Target, bacterial ribosome-binding factor A: MTSNKPYNRSERVEKQILEIISSIALKNIDLSYLGFITFTSVDISPDLKNAKIYYSVINQNFSDSELEIALNKKQRAFKKFLSPQLHLRSTPKIQFFNDKKFSYQEKIKRLINELPELKSENDFKP

Starting minibinder: NEDIEFVKRALRIFRANLRIMLRVYRSGDVTDERRERVRRLIREIIYYIRLLERILRVLEARQ

Predicted complex (target, then binder):
């Protein structure tokens, strides 16, 4: 019998995995040849054995499917670095998915085009 | 507003990634080559954060 809203252990694990995966991509695994990749969310199964890791990309150098394949070829390497940092009985199997509902590049391009106050910024690309 | 909520969420994600990038950059836990790559990523994500902040101000002023 519970009288309070339970803490969601899945949400805590999801946040841990997201932070750790983002750090691994900076420290250990070079993804820069694929574009500017950010990890947006993690969806872990209730038994904590399977994690879906969502990403979005800016200035991608490959098609969406080629990018997804390339990231998923690195699953084992990511799991190797994830395992010692995650305090679970076993490290979840991970799979990477494009976050199609959160496409930065297309949305930013549209907003710049629709908001004339912003168009002068296009001249200051680094 | 859907555009405002999108931009706010993008800012939260980018700011969280910037914090991780700064931690890695400062840690000395990487080779000089990788540390320089992280510095370039920091410059790039700051550009997008500033752009998103400006977009948000324009969108909020219009509503």
């Amino acid at each position: 019998m519970t009288s309070n809203k339970p803490y969601n252990r899945s949400e805590r694990v999801e946040k841990q995995i997201l932070e750790i995966i983002s750090s691994i991509a900076l420290k250990n695994i070079d993804l820069s040849y694929l574009g500017f990749i950010t990890f947006t969310s993690v969806d872990i199964s209730p038994d904590l054995k399977n994690a879906k890791i969502y990403y979005s990309v800016i200035n991608q150098n490959f098609s969406d499917s080629e990018l997804e394949i390339a990231l998923n070829k690195k699953q084992r390497a990511f799991k190797k670095f994830l395992s010692p940092q995650l305090h679970l009985r076993s490290t979840p199997k991970i799979q990477f998915f494009n976050d199609k509902k959160f496409s930065y590049q297309e949305k930013i391009k549209r907003l710049i085009n629709e908001l004339p106050e912003l168009k002068s910024e296009n001249d200051f690309k680094p | 507003n859907e555009d405002i909520e999108f931009v706010k969420r993008a800012l939260r994600i980018f700011r969280a990634n910037l914090r991780i990038m700064l931690r890695v950059y400062r840690s000395g836990d990487v080779t000089d080559e990788r540390r320089e790559r992280v510095r370039r990523l920091i410059r790039e994500i700051i550009y997008y954060i500033r752009l998103l902040e400006r977009i948000l101000r324009v969108l909020e002023a219009r509503q």

All structures and binding changes described here were computed by a predictive model, and none was measured in the lab.

## Variant 1: D3Q/E44F/R54K

D3Q/E44F/R54K was predicted to be neutral against the starting design, which remained the reference. In binder helix 1, Q3 gave up salt bridges to target K107 and R110 but replaced a like-charge approach to E114 with a hydrogen bond. In helix 2, F44 kept target F36 and reached I58, while K54 preserved the salt bridge to target E121. Gains and losses may have cancelled.

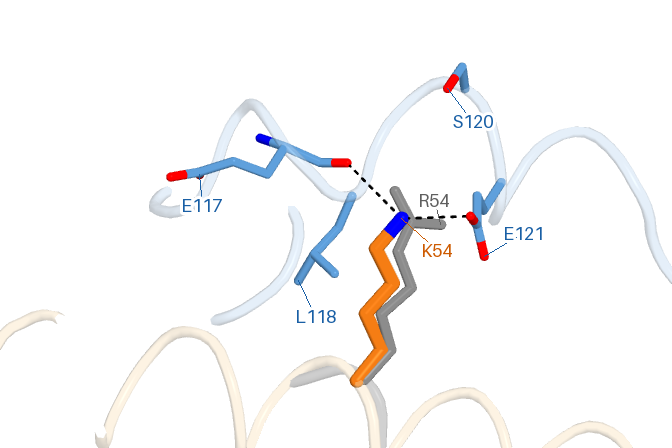
R54K beside target E117, L118, S120 and E121, with the old side chain gray, the new one orange and target residues blue. Each close-up shows one of several predicted models, with close polar atoms joined by dashes; a bond that most other predictions lack is treated as absent in the text.

## Variant 2: V24E/R34E/V58E

V24E/R34E/V58E was predicted to destabilize the complex and was dropped. E24, in helix 1, gained a hydrogen bond to target S23 and a salt bridge to K27. In helix 2, however, E34 lost arginine's hydrogen bond to the target K27 backbone, and E58 put a negative charge beside target E117. Either change could have outweighed the gains.

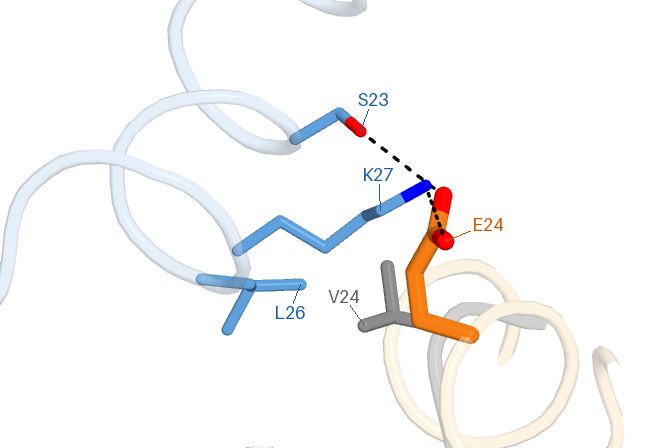
V24E with target S23, L26 and K27.

## Variant 3: D29Q/R34E/E44I

With D29Q/R34E/E44I, predicted affinity fell, so the reference stood. Q29, in the binder's loop, lost the salt bridge to target K27, and E34 again only grazed that lysine. I44 still lay against target F36. A loosened hold on K27 was a plausible cause, though no edit was isolated.

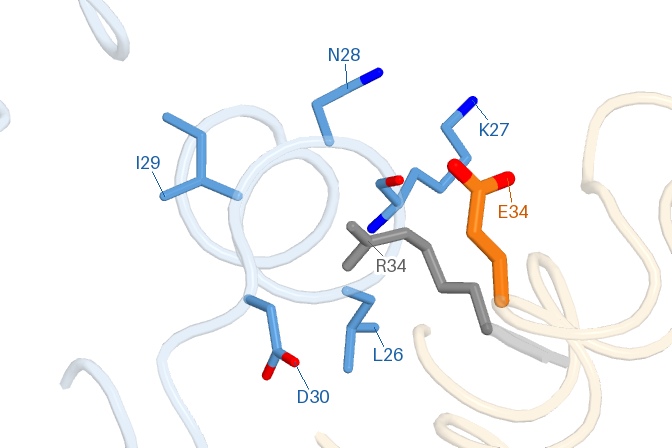
R34E near the target stretch from L26 to D30.

## Variant 4: D3M/F14I/M21A

The D3M/F14I/M21A variant was less likely to bind, by the model, and was discarded. All three edits lay in helix 1. M3 could not form the salt bridges to target K107 and R110. I14 kept target Y104 but no longer reached T38 or I58, and A21 lost target F36 and most of its contact with L26. The smaller side chains at 14 and 21 may have left this largely hydrophobic surface poorly covered.

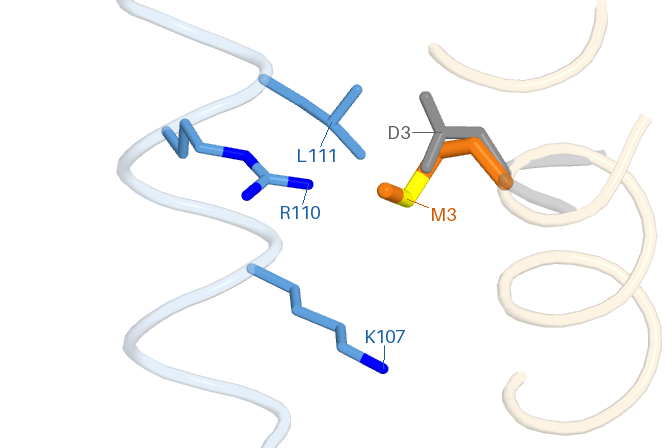
D3M with target K107, R110 and L111.

## Variant 5: D3E/D29E/R54Y

D3E/D29E/R54Y left predicted affinity about level and was not adopted. E3 lost the salt bridges to target K107 and R110 despite keeping its charge, whereas E29 still paired with target K27. Y54 exchanged the salt bridge to target E121 for contact with F124. The ion pairs at binder positions 3 and 54 therefore appeared replaceable.

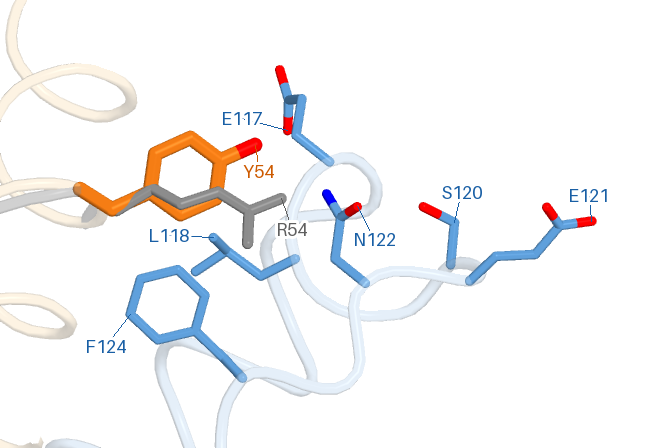
R54Y among target residues including L118, E121 and F124.

## Variant 6: I13Y

I13Y was predicted to be deleterious and was set aside. In helix 1, I13 had rested against target T40 and F102, but tyrosine retained only F102. The compact, branched isoleucine probably fitted this spot better than a long ring with a polar tip.

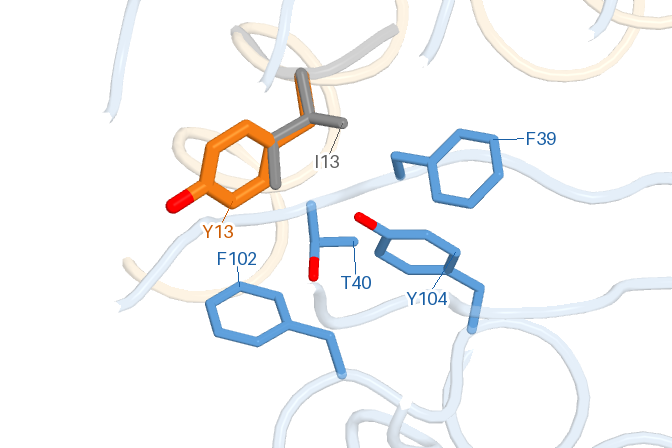
I13Y with target F39, T40, F102 and Y104.

## Variant 7: V58L

V58L was predicted to be neutral, and the reference kept valine. Near the end of helix 2, leucine added target L118 to the existing contacts with L115 and E117, while binder L59 lost touch with target L115. The larger side chain seemed to redistribute packing with no net gain.

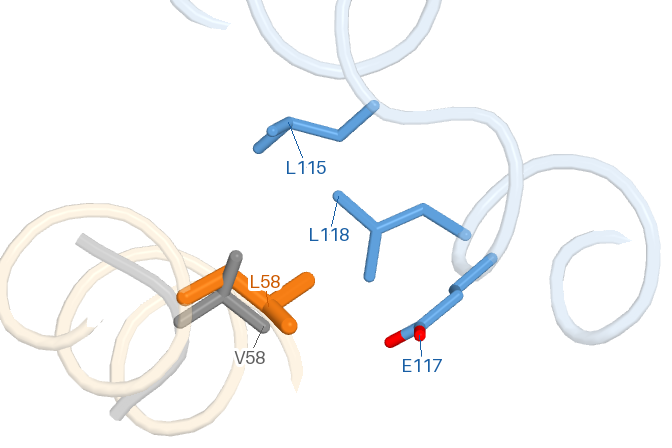
V58L beside target L115, E117 and L118.

## Variant 8: M21R

Predicted affinity fell with M21R, which was not kept. Arginine lay against target L26 and F36 as methionine had, and binder V24 gained contact with target S23, so the contacts did not explain the decline. One possibility was the cost of holding a charged guanidinium group against hydrophobic side chains.

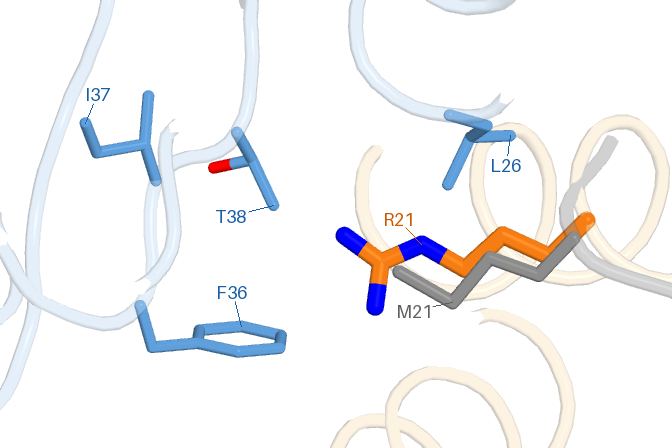
M21R with target L26, F36, I37 and T38.

## Variant 9: R34Q

The R34Q variant was about as likely to bind as the reference, by the model, and did not replace it. Glutamine no longer packed against target K27, but its amide preserved the hydrogen bond to that residue's backbone. A positive charge at binder position 34 thus appeared unnecessary.

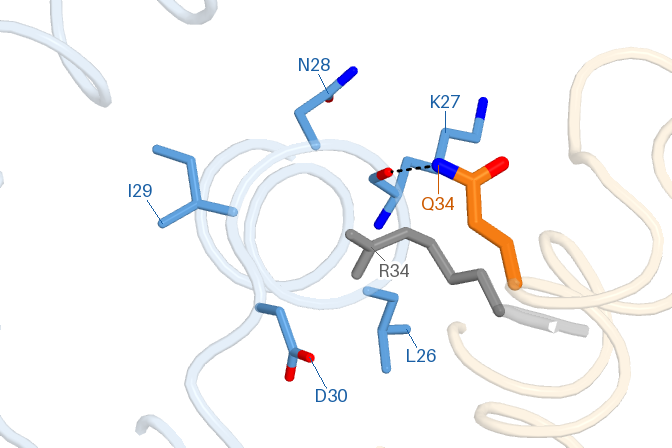
R34Q alongside target L26, K27, N28, I29 and D30.

## Variant 10: N17D/E44R/I45V

N17D/E44R/I45V was predicted to be neutral and was not carried forward. D17, in helix 1, only brushed target S22 and T38, where asparagine had sat against T38. R44 and V45 both stayed on target F36, which binder F14 now also touched. Tolerance of the charge reversal suggested that position 44 did not depend on a particular charge.

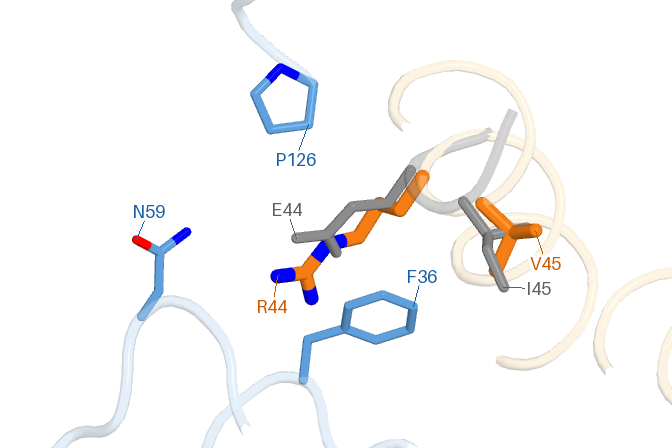
E44R/I45V with target F36, N59 and P126.

## Variant 11: M21K

Predicted affinity rose with M21K, and this variant became the reference. Lysine kept methionine's contact with target L26 but left F36. Elsewhere, binder L51 gained target I108, and binder Y48 lost its hydrogen bond to target N59. The contacts offered no clear explanation. Lysine may have laid its hydrocarbon stem on L26 while keeping its charge clear of F36, which arginine had still touched.

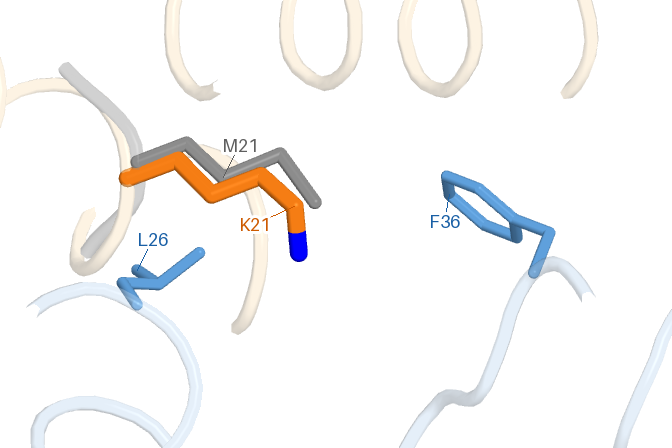
M21K beside target L26 and F36.

## Variant 12: I20H/E44L/L59M

Added to the M21K reference, I20H/E44L/L59M made little difference to predicted affinity and was not retained. H20, in helix 1, left target E19, S22 and S23 for L26 and K27, hydrogen bonding to the L26 backbone. L44 moved from target F36 to I58 and N59, and M59 stayed on target L115. Helix 1 also lost contact with target T38 and T40, perhaps offsetting the new interactions.

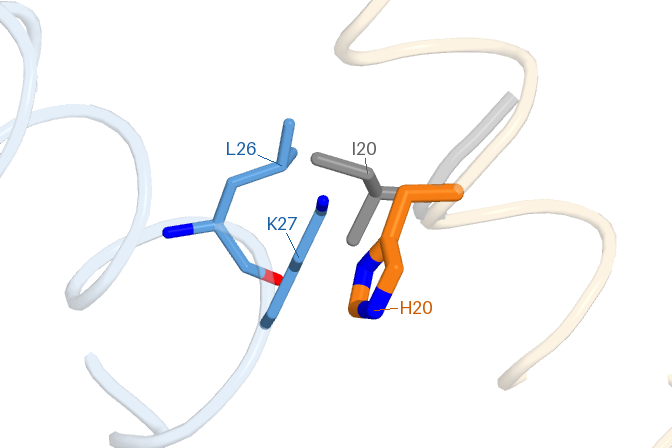
I20H near target L26 and K27, with the old binder laid onto the new pose.

## Variant 13: R9E/V58L/R62K

R9E/V58L/R62K was predicted to be deleterious, leaving the reference unchanged. E9 still touched target F102 but reversed a charge in helix 1. At the end of helix 2, K62 kept target L115 but lost the salt bridge to E117. L58 had the same partners as valine and had been neutral alone on the earlier reference, which pointed toward R9E, R62K or both.

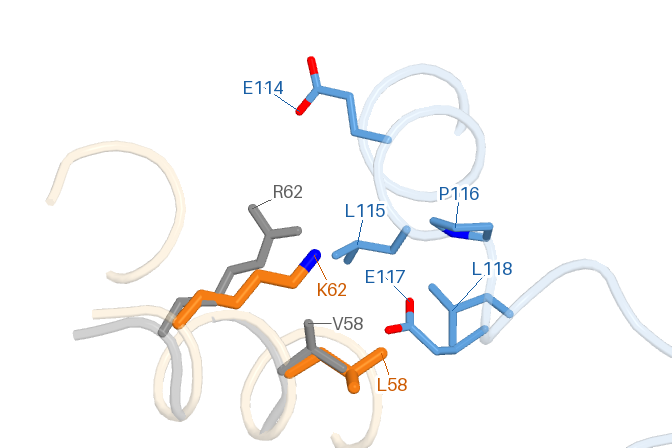
V58L/R62K along the target stretch from E114 to L118.

## Variant 14: F14Y/A16L/R54P

F14Y/A16L/R54P was predicted to stabilize the complex, and all three edits joined M21K in the reference. Y14 kept target T38 and Y104 while trading I58 for F102. L16 reached target E19 from helix 1, where alanine had made no lasting contact, and binder Y48 gained a backbone hydrogen bond to target Y104.

P54 only skimmed target L118, as R54 had in the M21K design. Since proline usually strains a helix, the new packing along helix 1 seemed the likelier source of the gain, but the edits were not tested separately.

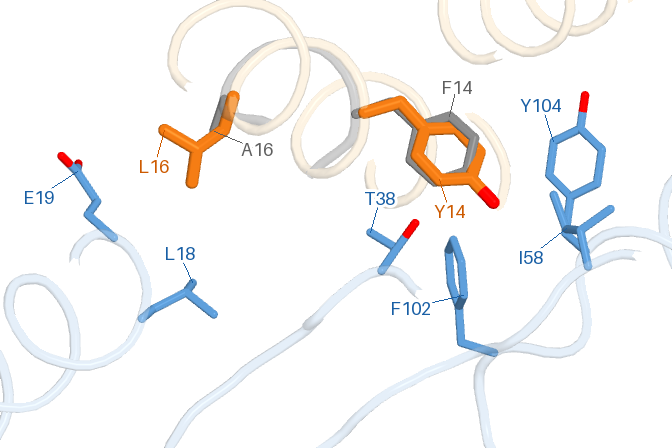
F14Y/A16L with target L18, E19, T38, I58, F102 and Y104.

## Variant 15: R34N

R34N was predicted to be neutral, and the reference kept arginine. The shorter asparagine lost the hydrogen bonds to the backbone of target L26 and K27. Binder R37, about a helical turn away, picked up a bond to the L26 backbone and packed against target D30, which may have compensated.

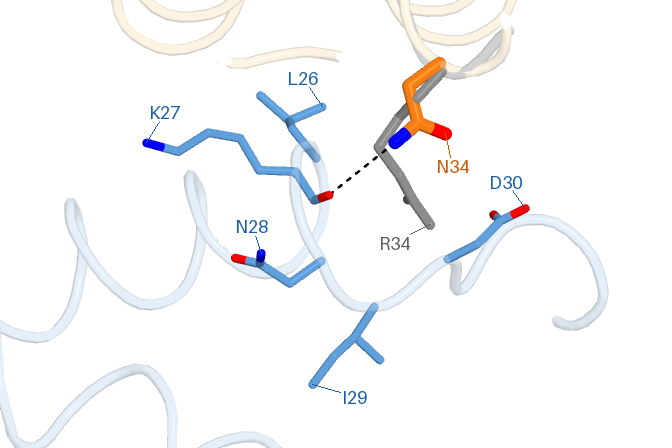
R34N next to target residues L26 through D30.

## Variant 16: F6W/I20H/V30K

Predicted affinity fell sharply with F6W/I20H/V30K, and the edits were rejected. In helix 1, W6 added target Y104 and I108 to its contacts with F102 and K107. However, H20 lost target E19, S22 and S23 and hardly reached L26, while loop residue K30 lost valine's contact with target K27.

The binder also shifted on the target: its R9 parted from target D99, and its A10 and I13 from F102. I20H had been tolerated in another combination, so the bulky tryptophan or a lysine placed near target K27 may have contributed.

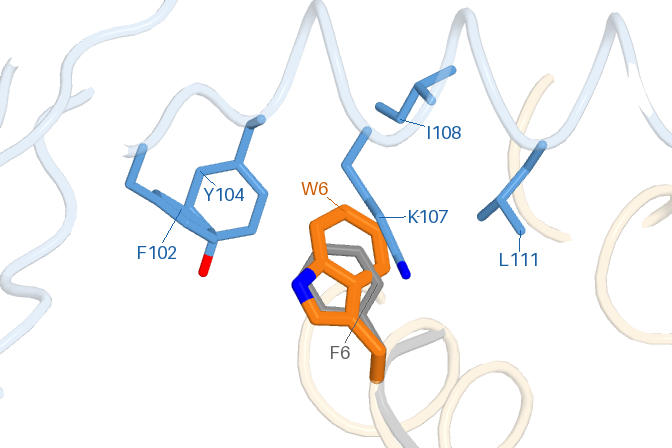
F6W with target F102, Y104, K107, I108 and L111, the old binder superimposed on the new pose.

## Variant 17: R34Y/L51W/I55M

The R34Y/L51W/I55M variant was far less likely to bind, by the model, and was dropped. Y34 kept the hydrogen bond to the backbone of target L26 but not that of K27. Further along helix 2, W51 left target F124 for I112, L118 and N122, and M55 lost target I108. In helix 1, R9 again lost target D99, and A10 and I13 lost F102. Reshaping one helix may have unseated the other, though no single edit could be blamed.

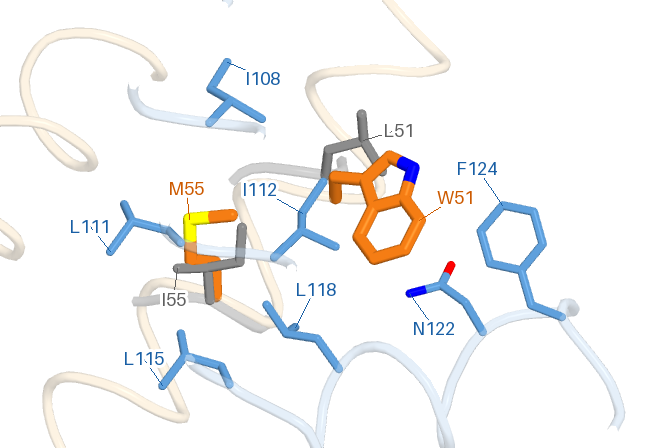
L51W/I55M among target residues including I108, L111, I112, L118, N122 and F124.

## Variant 18: V38T

V38T was predicted to destabilize the complex severely and was not kept. In helix 2, valine had packed against target L26, which threonine scarcely touched. Binder Y48 also lost its packing and backbone hydrogen bond with target Y104, and binder Y14 moved from target F102 to I58. Because the two side chains are similar in shape, the likely cause was a hydroxyl replacing a methyl at a hydrophobic contact.

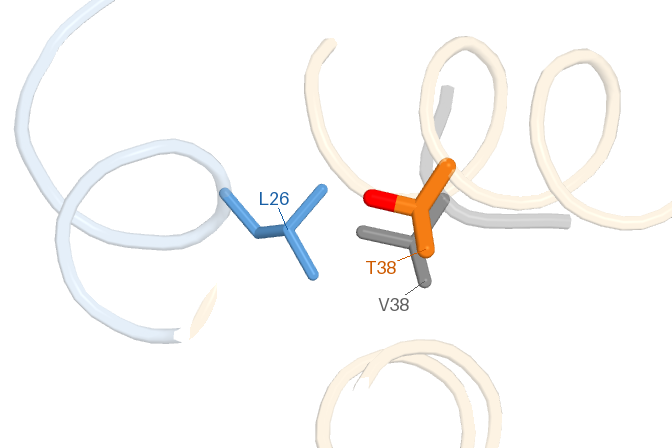
V38T beside target L26.

## Final design

The best design overall was variant 14, carrying F14Y/A16L/M21K/R54P relative to the start: NEDIEFVKRALRIYRLNLRIKLRVYRSGDVTDERRERVRRLIREIIYYIRLLEPILRVLEARQ

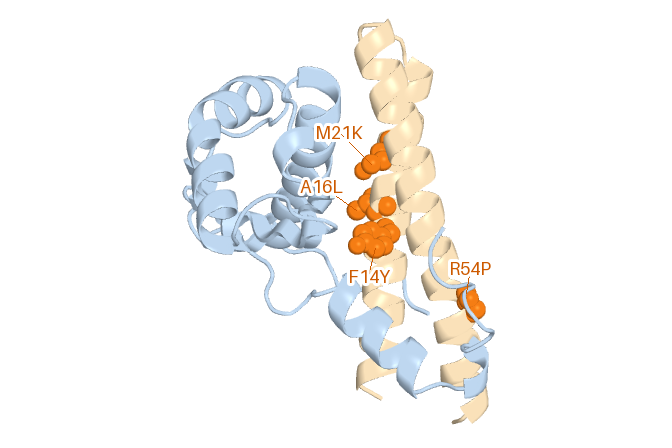
The whole final complex, with the target pale blue, the binder pale orange and side chains that differ from the start as orange spheres.

## What the predictions favored

The clearest preferences came from single edits. Target L26 favored a nonpolar valine at binder position 38, where threonine was very costly. At position 21, also against L26, lysine was preferred to methionine, and methionine to arginine. Target T40 and F102 favored isoleucine over tyrosine at binder position 13.

Much of the remaining modelled interface was hydrophobic packing. Binder L41, I45 and Y48 covered target F36, while binder L52, I55, V58 and L59 lined the target surface formed by I108, L111, L115 and L118. Combined edits gave more tentative support to an aromatic residue at 14, against target T38 and Y104, and to leucine at 16, against target E19. Proline at 54 was carried along without evidence of its own benefit.

The final design had salt bridges from binder R9, D29, R37 and R62 to target D99, K27, D30 and E117, respectively, though none was tested alone. Position 34 accepted arginine, glutamine or asparagine, in each case with a hydrogen bond to the target backbone at L26 or K27 from that residue or from R37. Positions 3, 44 and 54 tolerated varied chemistry.

The predictions argued most directly against V38T, I13Y and M21R. From grouped edits, they also cautioned against glutamate at 34, shrinking 14 and 21 together, and the combinations with tryptophan at 6 or 51, which made new local contacts while binder R9, A10 and I13 lost their hold on target D99 and F102.